User: The target is the bacterial large ribosomal subunit protein uL24: MRKIRKGDEVVVIAGKDKGRRGTVLRVVDDERVVVEGINKVKKHQRPNPLKGTTGGIIEKEMPIHVSNVAIFNPHTQKPDRVGFKILEDKRKVRYFKSNGEVIDV
The starting nanobody is: QVQLVETGGGLVQAGGSLRLSCATSGFDVSKAMTGWYRQAPGKERELVASITRLGSILYADSVKGRFTISRDNAKNTISLEMNSLKPDDTAVYYCNINKPGDPDNNNWGQGTQVTVSS

In silico complex, binder last:
Amino acid sequence: MRKIRKGDEVVVIAGKDKGRRGTVLRVVDDERVVVEGINKVKKHQRPNPLKGTTGGIIEKEMPIHVSNVAIFNPHTQKPDRVGFKILEDKRKVRYFKSNGEVIDV
Amino acid sequence: QVQLVETGGGLVQAGGSLRLSCATSGFDVSKAMTGWYRQAPGKERELVASITRLGSILYADSVKGRFTISRDNAKNTISLEMNSLKPDDTAVYYCNINKPGDPDNNNWGQGTQVTVSS
């Protein structure tokens, strides 16, 4: 069960983007995620006349390692860690470790 | 400059309903984590509900099933539909925009009072 999922708000805790916050746009694999506005690189994009794109140099978010991010806890407005617990209906859910509040709804 | 204006508060009897609205300007609500918070006298501000940029919604346990948060990107507004109100819901309610990128950049409205009488 992954600690960080698509749609989570996260804070970068290491590297060049340390301190910045953004939304997880996708989970690439068990170790890497793409976060909006984070780890942007310049990339050459080929023109695609069918889509109306002229190509050129664009900025694109590239994957970063999950160890470089922490979940953002809206209850405390601070970075936090993720725990797992089993509810009475046997669902396994994530919770914010700092205050015990459930993440998954 | 981001500006937030809450409306829709007031006095209501227990079991009643209110709809709060937050008019925003200076920033596109679709690009930020947004939410409603509340503060009762003598207590710390607490989360009521939040919406992430991609639309994931989180509610405080105390309001689940009774409150509904929504975001209207075209009108640049954030709303809170409050049903089955209880005296414990009495508080000043604040709209919040937490802009991406900045570690401590929170934007808050002035708040609107909600008072629920028994």
How does it sit?

Reply: Numbering each chain sequentially, the binder's Met33, Leu47 and Leu58 gather around target Pro74, with target Phe72 and Phe96 alongside. In CDR2, Leu54 lies against target Lys6, Gly7 and Thr23, and Arg53 forms a salt bridge with target Glu36. CDR3 hydrogen-bonds to target Arg21. All structures and outcomes here are computed predictions, with no binding measurements behind them.

User: What does L54F/L58Y do?

Reply: It is predicted to stabilize the complex, and becomes the parent, the design on which further mutants build. Binder Phe54 keeps target Lys6 and Gly7 but leaves Thr23. Binder Tyr58 retains target Pro74 and Phe96, reaches Ile103 and Val105, and hydrogen-bonds to the Ile103 backbone. A ring with a polar tip plausibly suits this hydrophobic patch, though the two replacements share the credit.

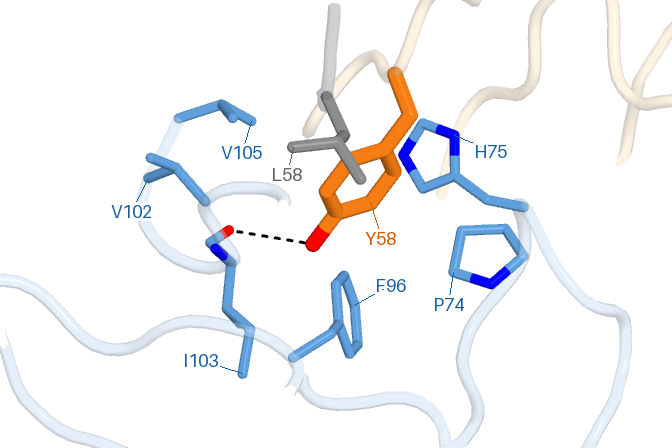
L58Y is shown near target Pro74, Phe96 and Ile103, with the old side chain gray, the new one orange and target residues blue. Each close-up shows one of several predicted models, with close polar atoms joined by dashes; the text follows the consensus of the predictions, so the two can differ.

User: And S56V?

Reply: Predicted binding is improved, so Val56 is carried forward. Serine only grazes target Val105, while valine also brushes Ile103. A nonpolar group may suit these neighbors, but such light contacts explain little.

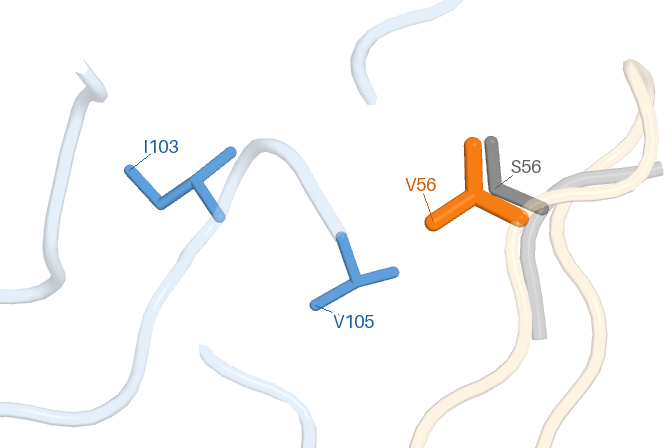
S56V is shown with target Ile103 and Val105.

User: What about I57F/Y58D/P100F/G101A?

Reply: This is expected to hurt badly, and the parent stays. The mutant has no reliable placement on the target. Aspartate at binder position 58 would put a charge on the hydrophobic patch, one possible cause among these replacements.

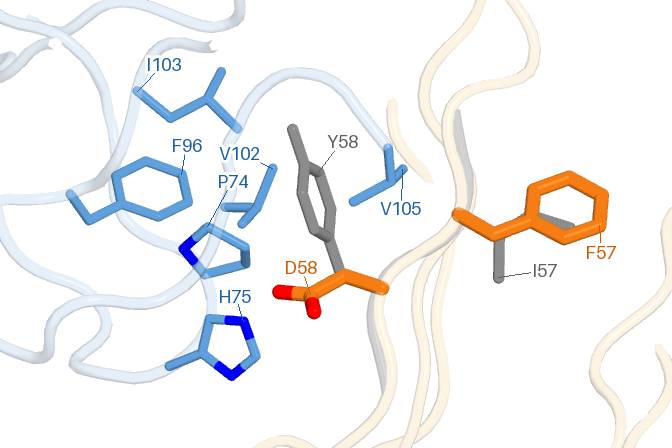
Y58D and I57F are laid onto the parent's pose, near target Pro74, Phe96 and Ile103.

User: How does Y58F/P100L/G101T/D102A fare?

Reply: It is predicted to be strongly deleterious, leaving the docking uncertain. Binder Phe58 lacks the hydroxyl available for hydrogen bonding, but the CDR3 replacements also alter a loop that meets target Arg20, Arg21 and Glu36, so the hydroxyl's worth is unresolved.

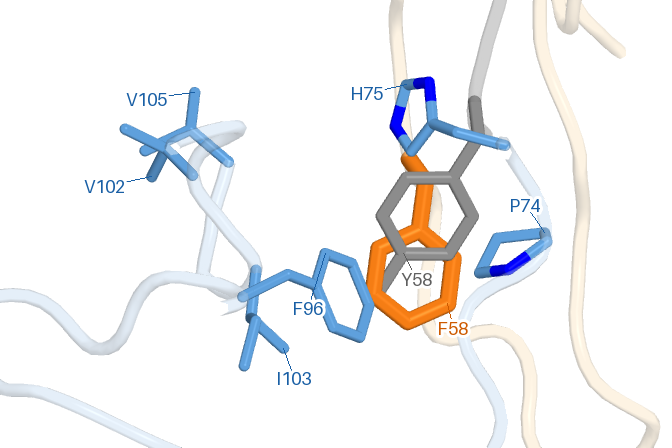
Y58F is shown with target Pro74, Phe96 and Ile103.

User: And I57R/G101L?

Reply: Predicted binding is sharply reduced, with no trustworthy pose. In the parent, binder Ile57 only skims target Val105, while the backbone of binder Gly101 bonds to target Arg20 and Arg21. Leucine might crowd that approach, though the new arginine could also be responsible.

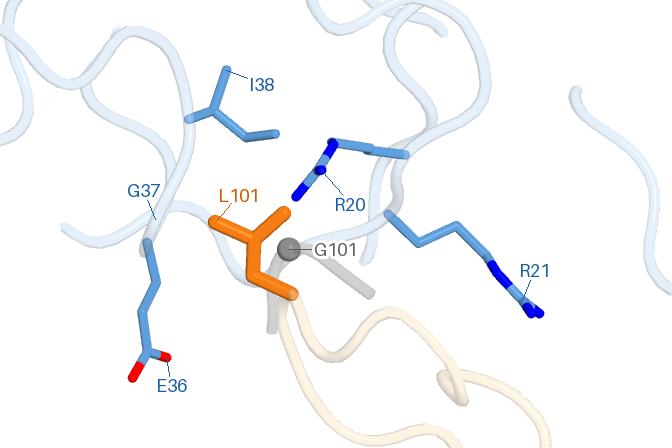
G101L is shown with target Arg20, Arg21 and Glu36.

User: What happens with M33Y/F54L/Y58L/K99I?

Reply: The mutant is predicted to destabilize the complex severely and cannot be placed with confidence. It undoes both earlier aromatic replacements and puts a bulky ring where binder Met33 fits against target Glu9, Phe72 and Pro74. The causes cannot be separated.

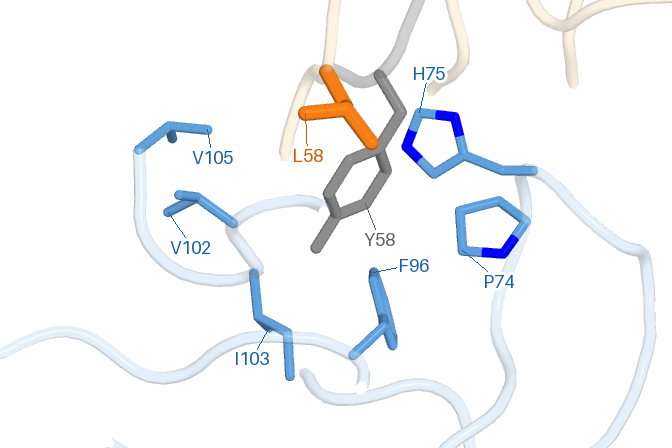
Y58L is shown with target Pro74, Phe96 and Ile103.

User: What about Y58K alone?

Reply: It is expected to hurt greatly. Binder Lys58 hydrogen-bonds to the backbone of target Val102, but gives up tyrosine's contacts with Pro74, Phe96 and Ile103, including the backbone bond. New hydrogen bonds elsewhere do not compensate, suggesting that covering this patch matters more.

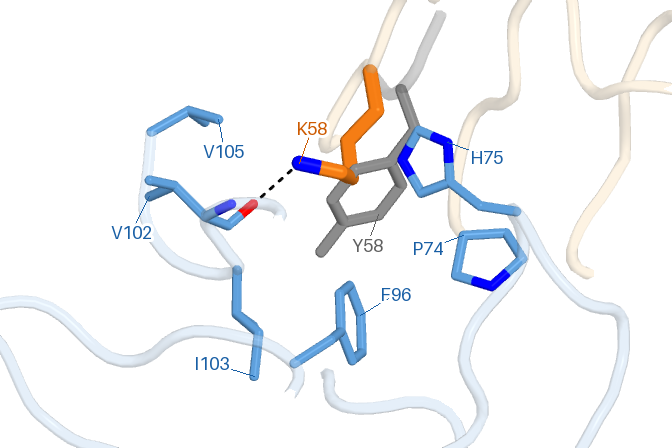
Y58K is shown with target Pro74, Phe96, Val102 and Ile103.

User: And V56R/N98Y/G101S/N105T?

Reply: This mutant is predicted to be beneficial and becomes the parent. Binder Arg56 forms a salt bridge with target Asp8 and rests against Val105, despite the like charge of nearby target Arg94. Binder Tyr98 lies against target Arg21, as asparagine does. Binder Ser101 gives up glycine's backbone bonds, and Thr105 has no steady contact. Meanwhile, binder Asp102 pairs with target Lys40, and binder Asp104 meets target Arg20. The new charge pairs may explain the gain, but no replacement is isolated.

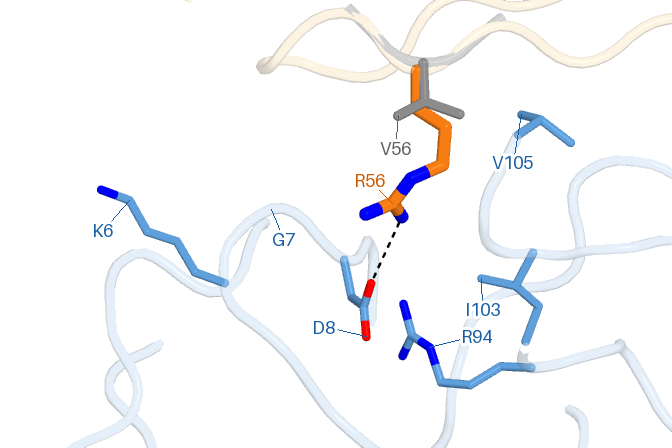
V56R is shown with target Asp8, Arg94 and Val105.

User: What does F54Y/Y58G do?

Reply: Predicted binding falls steeply, and no dependable pose emerges. Glycine removes the binder's ring from the target's Pro74 patch, a likely cause, although the hydroxyl added at binder position 54 is not tested separately.

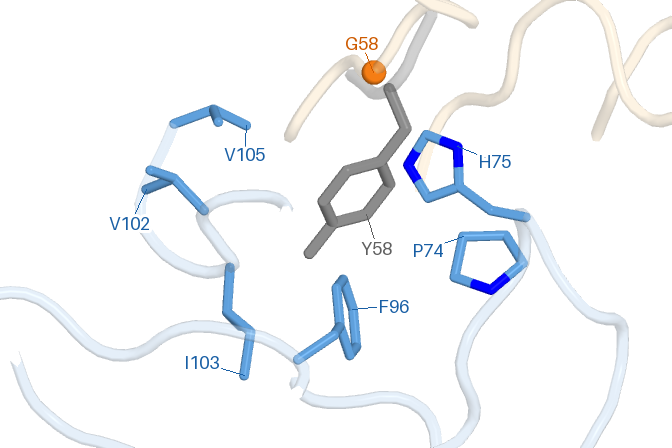
Y58G is laid onto the parent's pose, near target Pro74, Phe96 and Ile103.

User: How about Y58W?

Reply: It is predicted to destabilize the complex markedly. Binder Trp58 touches target His75 and Val105 but loses Pro74, Phe96 and Ile103. The nanobody shifts, and its salt bridge to target Lys40 disappears. The site appears to need a particular fit that the larger ring does not offer.

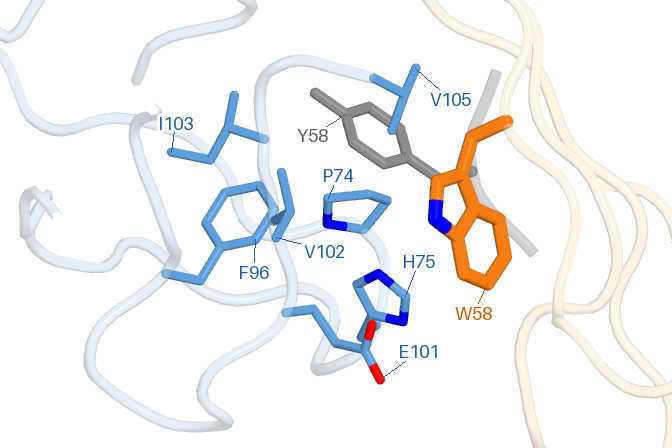
Y58W is shown with target Pro74, His75, Phe96 and Val105.

User: And R56I/Y98V?

Reply: The pair is expected to hurt considerably, with the binder's placement unresolved. Isoleucine cannot form a salt bridge with target Asp8, and valine offers target Arg21 less surface than tyrosine does. Either loss could matter.

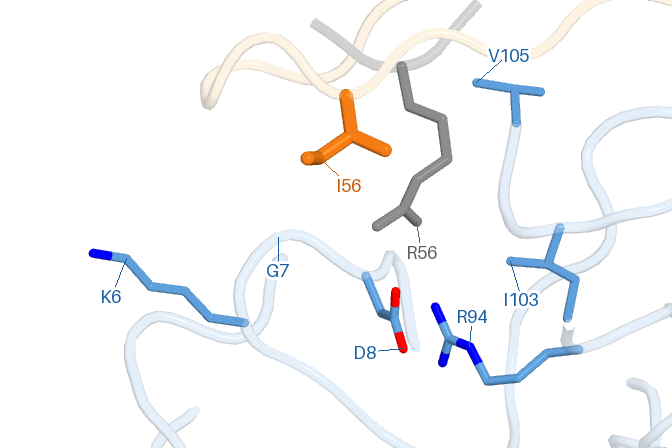
R56I is shown with target Asp8, Arg94 and Val105.

User: What about F54L/Y59W?

Reply: Predicted binding is much reduced. Binder Leu54 keeps target Gly7 and trades Lys6 for Thr23, while binder Trp59, like tyrosine, only brushes target His75. Some contacts even appear elsewhere, so the interface changes do not readily explain so large a drop.

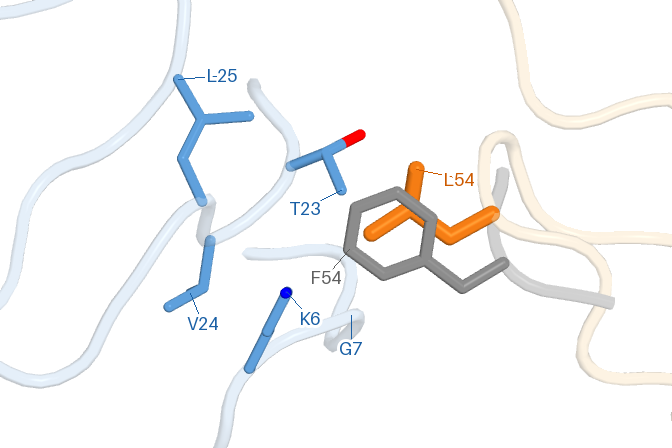
F54L is shown with target Lys6, Gly7 and Thr23.

User: What does R53A do?

Reply: It is predicted to be roughly neutral, and the parent keeps Arg53. Alanine loses the salt bridge with target Glu36 but still touches Thr23, which binder Phe54 now also reaches. That bridge seems dispensable, perhaps because the added contact offsets it.

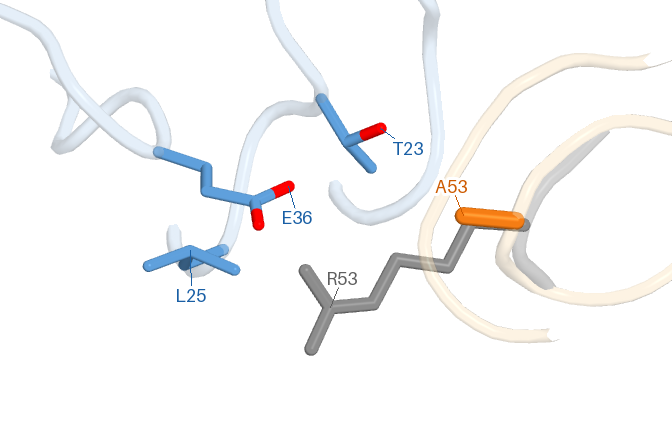
R53A is shown with target Thr23, Leu25 and Glu36.

User: And F54L/R56S/Y58L/Y98N?

Reply: Restoring these starting residues is predicted to be highly deleterious. The pose shifts, moving binder Leu54 to target Thr23 and Leu25. Binder Leu58 still meets the hydrophobic patch but lacks the bond to target Ile103, and the salt bridges to target Asp8 and Lys40 vanish. Binder Asn98 hydrogen-bonds to target Arg21, apparently too little to compensate.

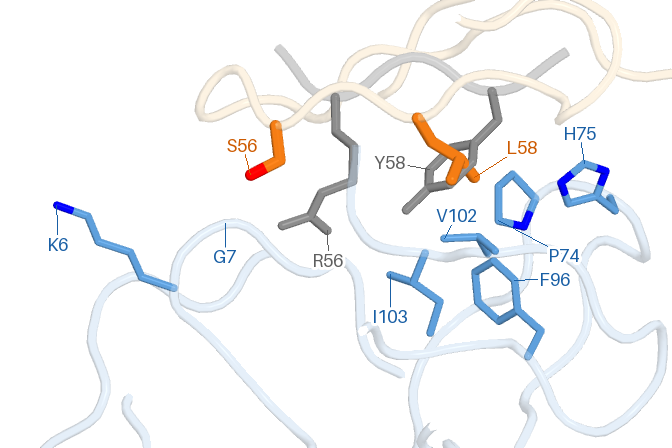
Y58L and R56S are shown with target Gly7, Pro74, Phe96 and Ile103.

User: How does M33R/Y98R fare?

Reply: It is expected to hurt severely, and yields no convincing pose. Although target Glu9 is nearby, binder Arg33 would bring charge against target Phe72 and Pro74, while binder Arg98 would face the like charge of target Arg21. Both are plausible liabilities.

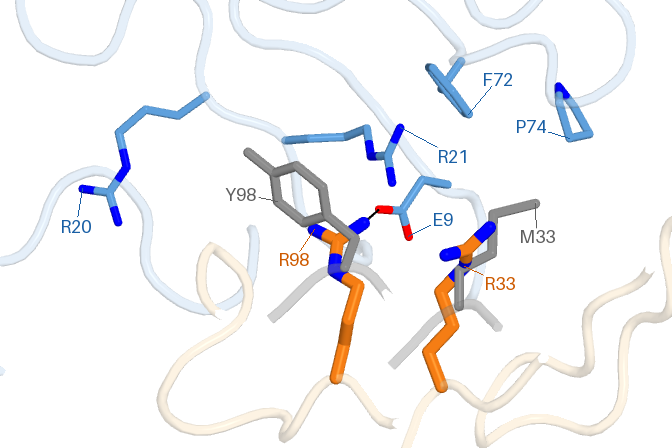
M33R and Y98R are shown with target Glu9, Arg21, Phe72 and Pro74.

User: What about R53K/R56Y?

Reply: Predicted binding drops a long way, and the docking is uncertain. Since binder position 53 tolerates alanine, suspicion falls on Tyr56, which adds a bulky ring and removes the charge partner of target Asp8. That remains an inference.

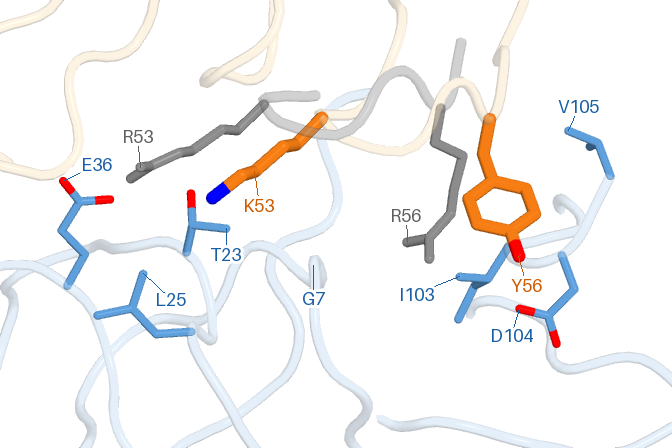
R56Y and R53K are shown with target Thr23, Glu36, Ile103 and Val105.

User: And I57W?

Reply: It is predicted to destabilize the complex. Either side chain only grazes target Val105, but with tryptophan, binder Phe54 trades target Lys6 for Thr23, and binder Arg56 loses its hold on target Val105. The bulk may disturb CDR2 indirectly.

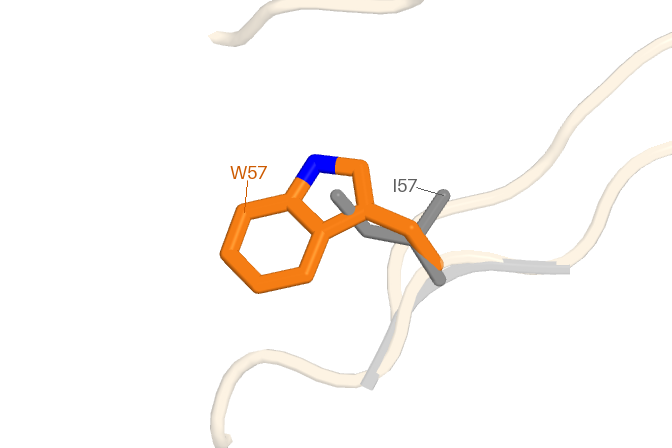
I57W is shown with no target residue close enough to be drawn.

User: What does S50G/S101A do?

Reply: Predicted binding is reduced. Binder position 50 loses its faint contact with target Pro74, and position 101 goes from skimming target Gly37 and Lys40 to skimming Arg20. Binder Met33 leaves target Phe72, and the bridge to target Lys40 breaks, so the serines may help position other residues.

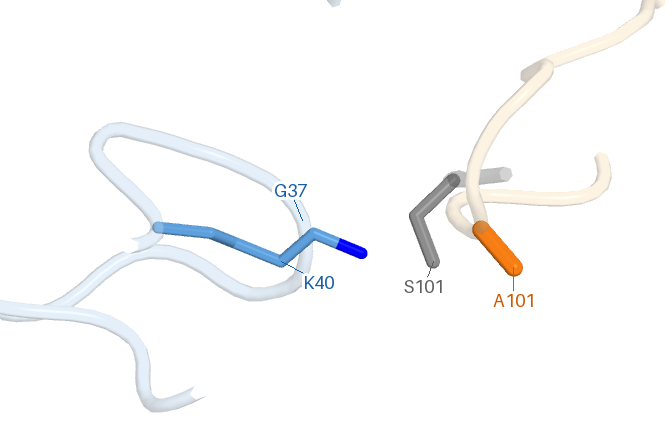
S101A is shown with target Gly37 and Lys40.

User: And Y59Q/Y98E?

Reply: This is predicted to be very deleterious, with no credible pose. Glutamate might seem a natural partner for target Arg21, but it removes the binder's ring there, and Y59Q removes another near target His75. Which matters more is unclear.

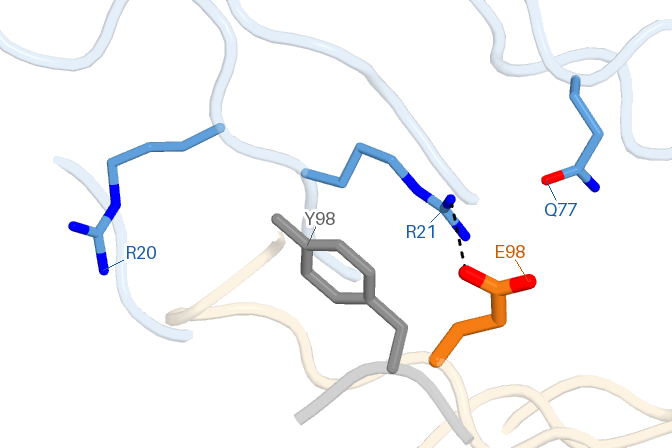
Y98E is shown with target Arg20, Arg21 and Gln77.

User: Which design is best overall?

Reply: The current parent, which differs from the start by L54F/S56R/L58Y/N98Y/G101S/N105T. Its predicted binding is greatly improved, and its interface is modelled with confidence.

Its sequence is: QVQLVETGGGLVQAGGSLRLSCATSGFDVSKAMTGWYRQAPGKERELVASITRFGRIYYADSVKGRFTISRDNAKNTISLEMNSLKPDDTAVYYCNIYKPSDPDTNNWGQGTQVTVSS

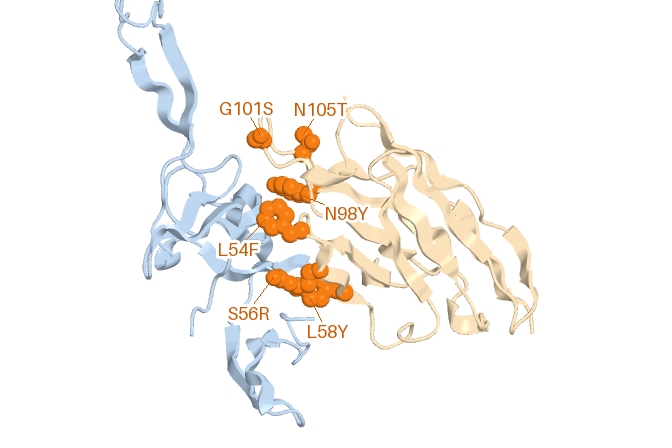
The whole final complex is shown with the target pale blue, the binder pale orange and the side chains that differ from the start as orange spheres.

User: So what does this target want from a binder?

Reply: Most clearly, the predictions favor tyrosine at binder position 58, covering target Pro74, Phe96, Ile103 and Val105 and bonding to the Ile103 backbone. Lysine and tryptophan each fare far worse there. Binder Met33 and Leu47 complete the nonpolar contact around target Pro74.

On evidence from combined replacements, the predictions also favor binder Phe54 against target Lys6 and Gly7, Arg56 paired with target Asp8, and Tyr98 against target Arg21. In CDR3, they favor a small polar Ser101, with Asp102 reaching target Lys40. Binder Arg53 appears optional despite its salt bridge.

They argue against tryptophan at binder position 57 and, less directly, against charge at 33 or 98 and removing the serines at 50 and 101 together. Above all, they discourage any replacement that uncovers the target's hydrophobic patch.